# A nanobody against a bacterial protein-tyrosine-phosphatase

The target is a bacterial protein-tyrosine-phosphatase: MNTKPIRLLFLCTGNSCRSIMAEAITNHYSNGRHLAFSAGSFPTGNIHPKAIETLTNHGIKPNAPRSKSWNEFKSESIDLVITVCDQAARESCPIFPGHPKKLHWSIPDPAKAEGSEMEINAAFEEVFNQLKQRIEKELLS

The starting nanobody, numbered sequentially rather than by an antibody scheme, is: QLQLVESGGGLVQAGGSMRLSCAASRNSDFLIMGWHRQAPGKQRELVAKIFIFHTNDADSVKGRFTISRDNTKNTVYLQMNSLKVEDTAVYYCAAHDSDEDKEYWGQGTQVTVSS

All structures and effects on binding described here are computed predictions, not laboratory measurements.

## CDR3 and the target helix

The first trial, D101Y, improves predicted binding over the starting design. Binder Asp101 forms salt bridges with Arg134 and Lys137 on a target helix, but also sits near the negative charge of target Glu138. Tyrosine instead lies against the two basic residues, whose long side chains suit an aromatic ring. This packing and the relief of repulsion may outweigh the lost salt bridges.

Elsewhere, binder Leu31 gains contact with target Leu103 and Glu138, binder Phe30 and Ile52 leave Leu103, and binder Ser98 loses its hydrogen bond to target Trp105. The variant becomes the reference, the best design so far, on which the next change is made and judged.

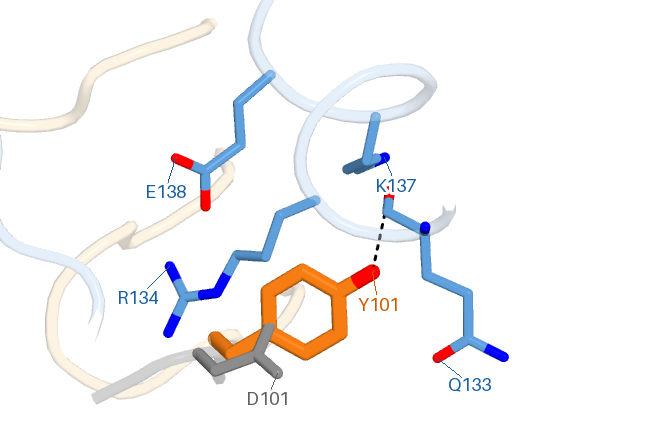
D101Y, with the old side chain in gray, the new one in orange, and target Gln133, Arg134, Lys137 and Glu138 in blue. Each close-up shows one of several predicted models, with close polar atoms joined by dashes; the text follows the consensus of the predictions, so the two can differ.

H96Y is predicted to destabilize the complex. Binder His96 rests against target Lys137 and Glu138 and hydrogen-bonds to the latter. The tyrosine variant cannot be placed reliably, so its contacts are unknown, though the longer side chain may be unable to reproduce that bond. His96 stays.

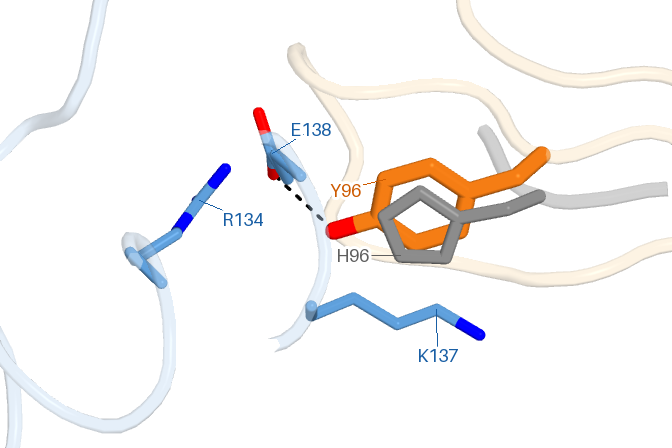
H96Y beside target Arg134, Lys137 and Glu138.

## CDR1 and CDR2 near target Leu103 and Ser141

With L31A, predicted binding is improved. Binder Leu31 in CDR1 touches target Leu103 on a strand and Glu138 on the helix, and alanine reaches both with just a methyl group. Binder Ile32 now meets target Lys137, although a salt bridge from binder Asp29 to target Lys101 and a hydrogen bond from the binder's Ser98 side chain to target Arg134 disappear. The smaller residue may let the loop settle more comfortably. Ala31 joins the reference.

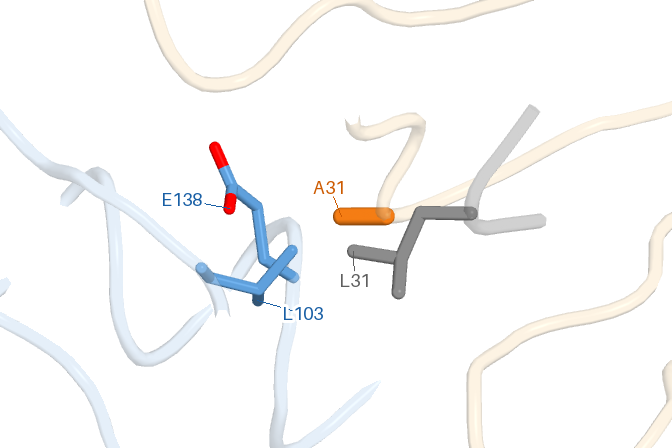
L31A with target Leu103 and Glu138.

N56D leaves predicted binding essentially unchanged. In CDR2, binder Asn56 hydrogen-bonds to the backbone of target Ser141, while aspartate, which lacks the amide donor, finds no lasting partner. That bond apparently contributes little, and the reference keeps Asn56.

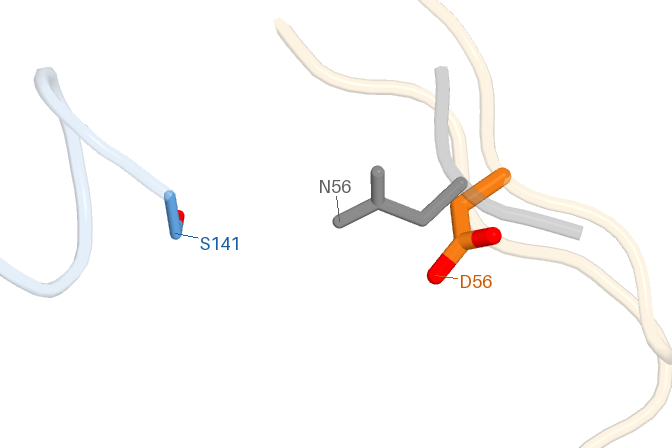
N56D near target Ser141.

The next trial, A31W, sharply reduces predicted binding. Binder Ala31 fits against target Leu103 and Glu138, whereas tryptophan yields no dependable model of the complex. Since alanine also outperforms leucine, the likely explanation is limited room between strand and helix. Ala31 is retained.

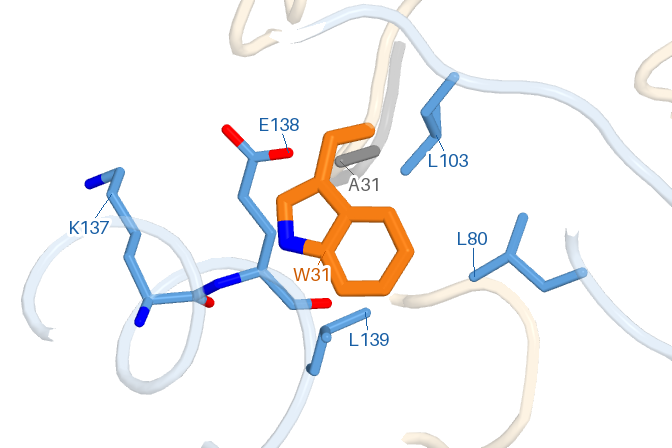
A31W laid onto the reference pose, among target Leu80, Leu103, Lys137, Glu138 and Leu139.

## CDR3 along the target strand

D99T is predicted to stabilize the complex. Binder Asp99 only grazes target His104 and Arg134. Threonine packs against His104, and its backbone forms hydrogen bonds with Arg134 and with the backbones of target His104 and Ser106. Binder Ile52 also regains target Leu103. Threonine branches at its beta carbon and favors extended conformations, which may help the two main chains pair. The change is carried forward.

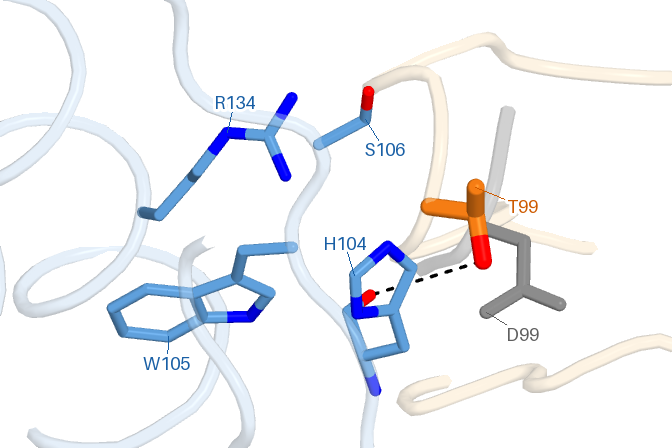
D99T alongside target His104, Trp105, Ser106 and Arg134.

Predicted binding is about the same after E100V. Binder Glu100 makes only glancing contact with target Ser106 and Arg134, and valine merely brushes Arg134. Neither side chain engages much of the target, which probably explains why trading a charge for a hydrophobic group matters so little. Glu100 remains.

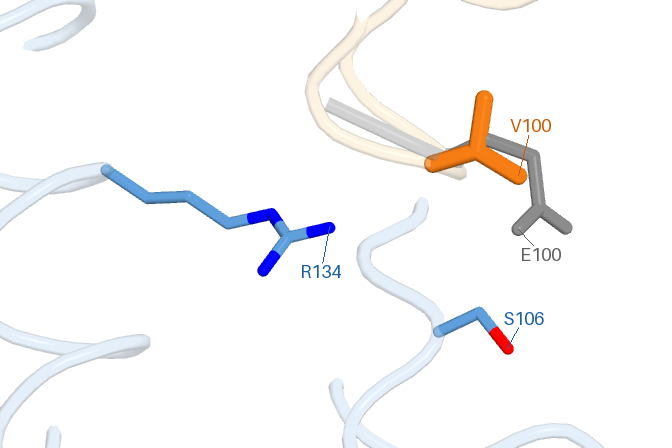
E100V near target Ser106 and Arg134.

## CDR1 and CDR2 on the target strand

I52W is predicted to destabilize the complex severely. Binder Ile52 in CDR2 lies against target Lys101 and Leu103, where lysine's hydrocarbon stem and the leucine offer a nonpolar surface. The tryptophan variant has no trustworthy placement. Its double ring may be too bulky for the site, even though it is also hydrophobic. The reference keeps Ile52.

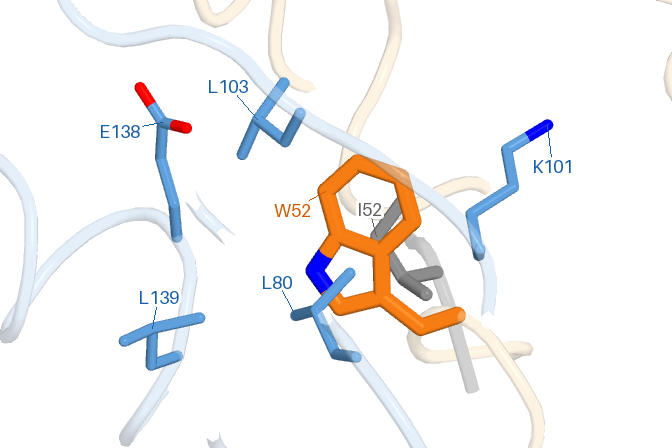
I52W among target Leu80, Lys101, Leu103, Glu138 and Leu139.

In CDR1, D29Y improves predicted binding. Binder Asp29 touches target Leu103 and hydrogen-bonds to the backbone of target His104. Tyrosine gives up that bond but spreads across target Lys102, Leu103 and His104. Covering this stretch of strand with a broad ring seems to be worth more than the polar contact. Tyr29 enters the reference.

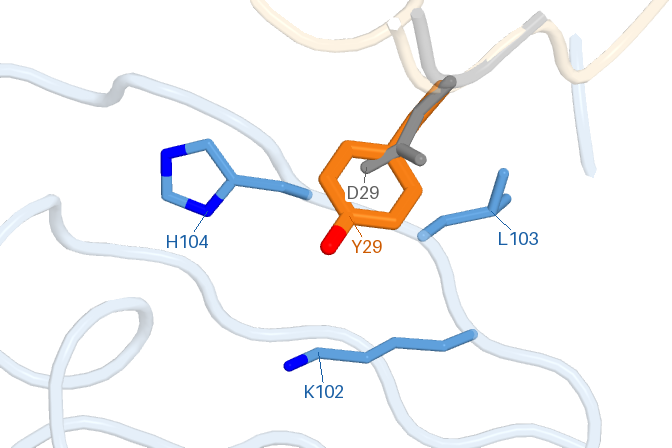
D29Y with target Lys102, Leu103 and His104.

Predicted binding is reduced by I52V. Binder Ile52 reaches target Lys101 and Leu103, but valine, one carbon shorter, loses Leu103 and scarcely meets Lys101. Binder Phe53 also loses Lys101, while binder Tyr29 shifts onto it from target Lys102 and His104. Together with the tryptophan trial, this suggests a narrow size preference, so Ile52 stays.

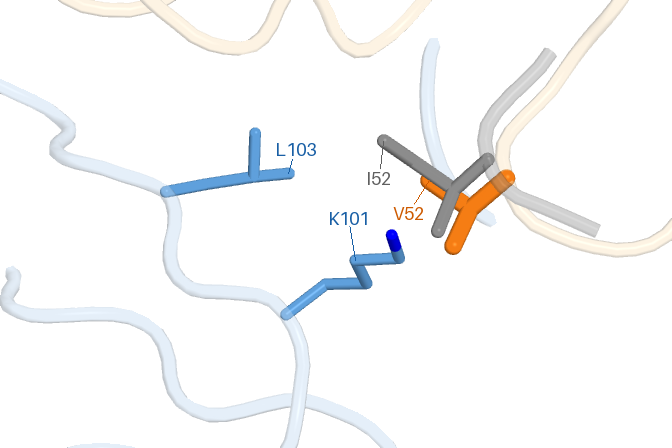
I52V beside target Lys101 and Leu103.

## CDR1 and CDR2 around the helix, chain end and strand

I32R greatly reduces predicted binding. Binder Ile32 leans on target Lys137, and arginine keeps that contact while bringing a positive charge close to the lysine's own. Binder Phe51 and His54 also lose their contacts with target Ser141. Charge repulsion is a plausible cause, with effects that extend to CDR2. Ile32 is kept.

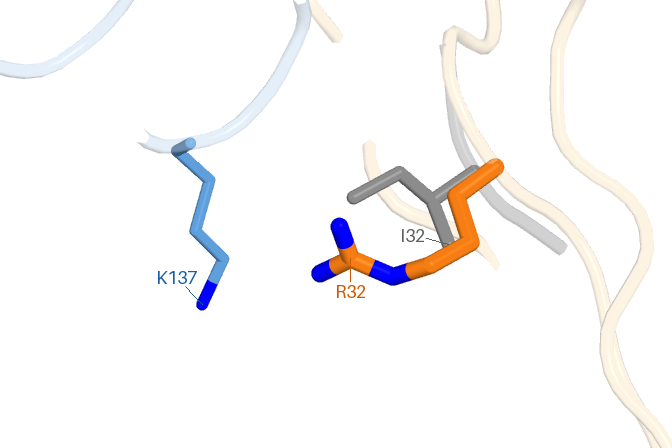
I32R next to target Lys137.

The H54L trial is predicted to destabilize the complex strongly. Binder His54 hydrogen-bonds to the backbone of target Ser141. Leucine's side chain cannot do so and only skims target Arg33, so the missing bond may account for the result. Binder Asn56 gives up a bond to the same residue with no clear cost, a reminder that similar contacts need not have similar value. His54 remains.

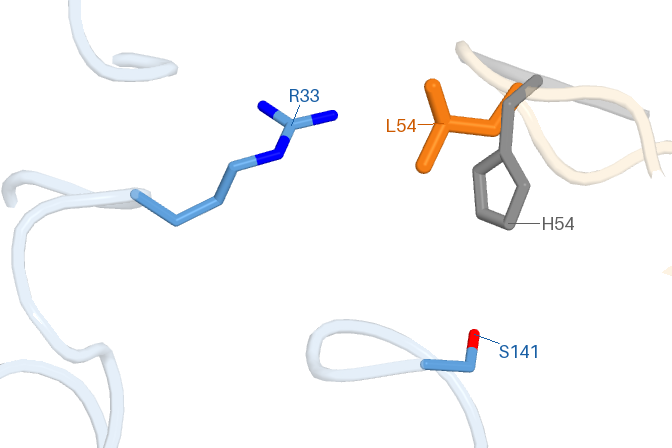
H54L with target Arg33 and Ser141.

With Y29I, predicted binding is reduced. Where binder Tyr29 spans target Lys102, Leu103 and His104, isoleucine contacts Leu103 alone. Tyrosine thus outranks both a small acidic residue and a branched nonpolar one, suggesting that its reach and flat shape matter more than hydrophobicity alone. The reference retains Tyr29.

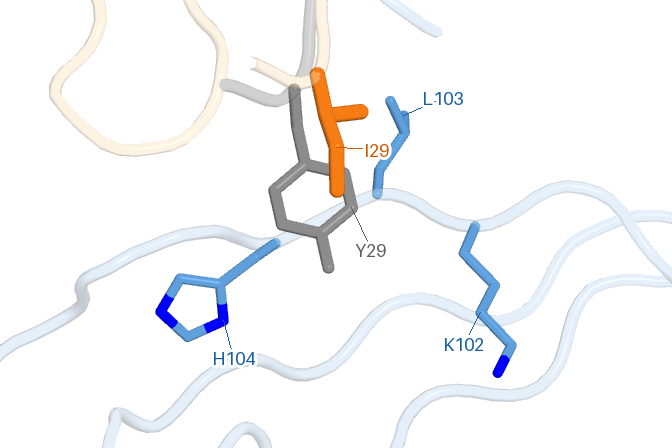
Y29I alongside target Lys102, Leu103 and His104.

## CDR3 at target Arg134 and Glu138

S98L brings a large reduction in predicted binding. Binder Ser98 hydrogen-bonds to target Glu138 through its hydroxyl and to target Arg134 through its backbone. With leucine, the prediction settles on no reliable arrangement. Leucine lacks the hydroxyl and may also crowd the site, but this trial cannot separate the two effects. Ser98 stays.

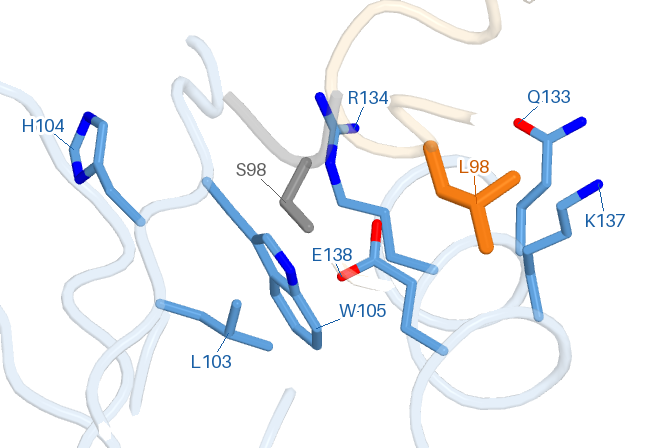
S98L laid onto the reference pose, with target residues including Trp105, Arg134 and Glu138.

S98G is predicted to destabilize the complex substantially. Glycine keeps the backbone bond to target Arg134 and bonds to target Glu138 through its backbone in place of the hydroxyl. Binder Ile32 gains contact with Glu138 and binder Thr99 adds a bond to the backbone of target His104, while binder Tyr29 loses His104. These contacts do not readily explain so large a drop. The missing hydroxyl or glycine's flexibility may be responsible, and the change is set aside.

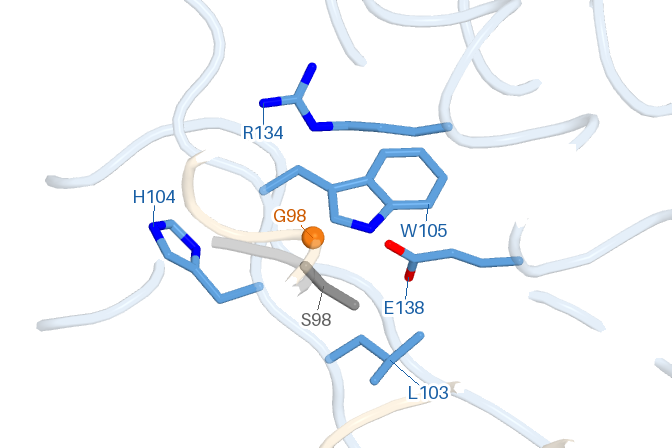
S98G among target Leu103, His104, Trp105, Arg134 and Glu138.

Predicted binding is greatly reduced by S98N. Asparagine preserves the backbone bond to target Arg134 but touches target Glu138 without hydrogen-bonding to it. Binder Tyr29 slips from target Lys102 and His104 onto Lys101, and binder Phe51 leaves target Ser141. All three replacements are consistent with a need for a small hydroxyl placed precisely beside Glu138. The reference keeps Ser98.

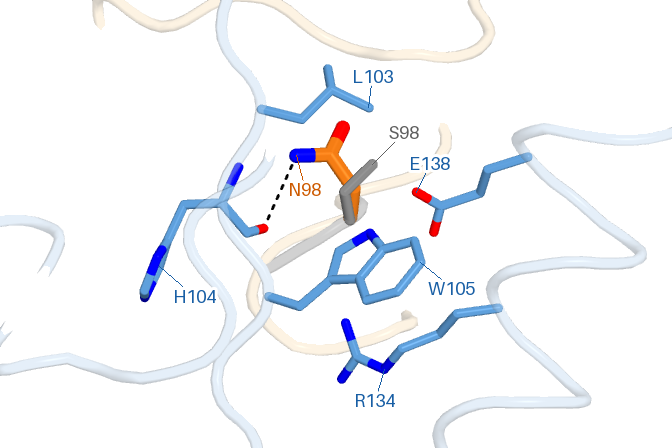
S98N with target Leu103, His104, Trp105, Arg134 and Glu138.

## The whole interface

The best design is D29Y+L31A+D99T+D101Y, and its predicted binding is greatly improved over the start, with a confidently modelled interface.

Its sequence is: QLQLVESGGGLVQAGGSMRLSCAASRNSYFAIMGWHRQAPGKQRELVAKIFIFHTNDADSVKGRFTISRDNTKNTVYLQMNSLKVEDTAVYYCAAHDSTEYKEYWGQGTQVTVSS

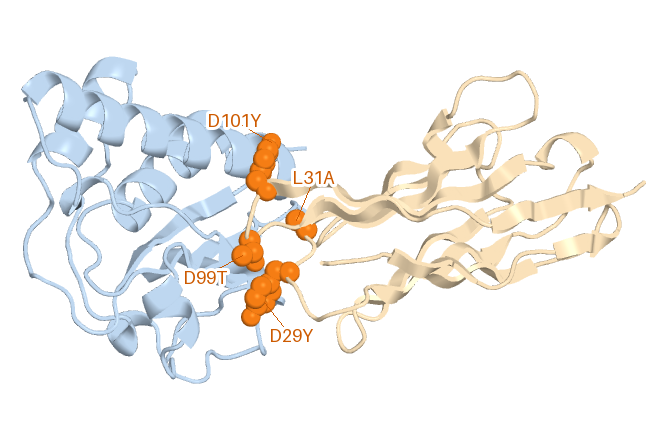
The final complex, with the target in pale blue, the binder in pale orange and the side chains that differ from the start as orange spheres.

Along the target strand around Leu103, the predictions favor side chains matched to the available space: a broad aromatic ring at binder position 29, a small residue at 31 and isoleucine at 52. Threonine at 99 supports backbone pairing with target His104 and Ser106.

On the target helix, they favor uncharged packing against the basic residues, from binder Tyr101 and Ile32, together with hydrogen bonds from binder His96 and Ser98 to target Glu138. At the end of the target chain, they favor binder His54 bonding to the backbone of Ser141.

The model also places binder Phe51 on target Ser141, binder Phe53 on target Ile6, Asp79, Leu80 and Lys101, and binder Glu103 in a salt bridge with target Lys137, though no trial changes these binder residues. Binder positions 56 and 100 tolerate the one change tried at each.

In the binder, the predictions argue against tryptophan at 31 or 52, less reach at 29 or 52, a positive charge at 32, and replacements that sacrifice the side-chain hydrogen bonds of His54, His96 or Ser98.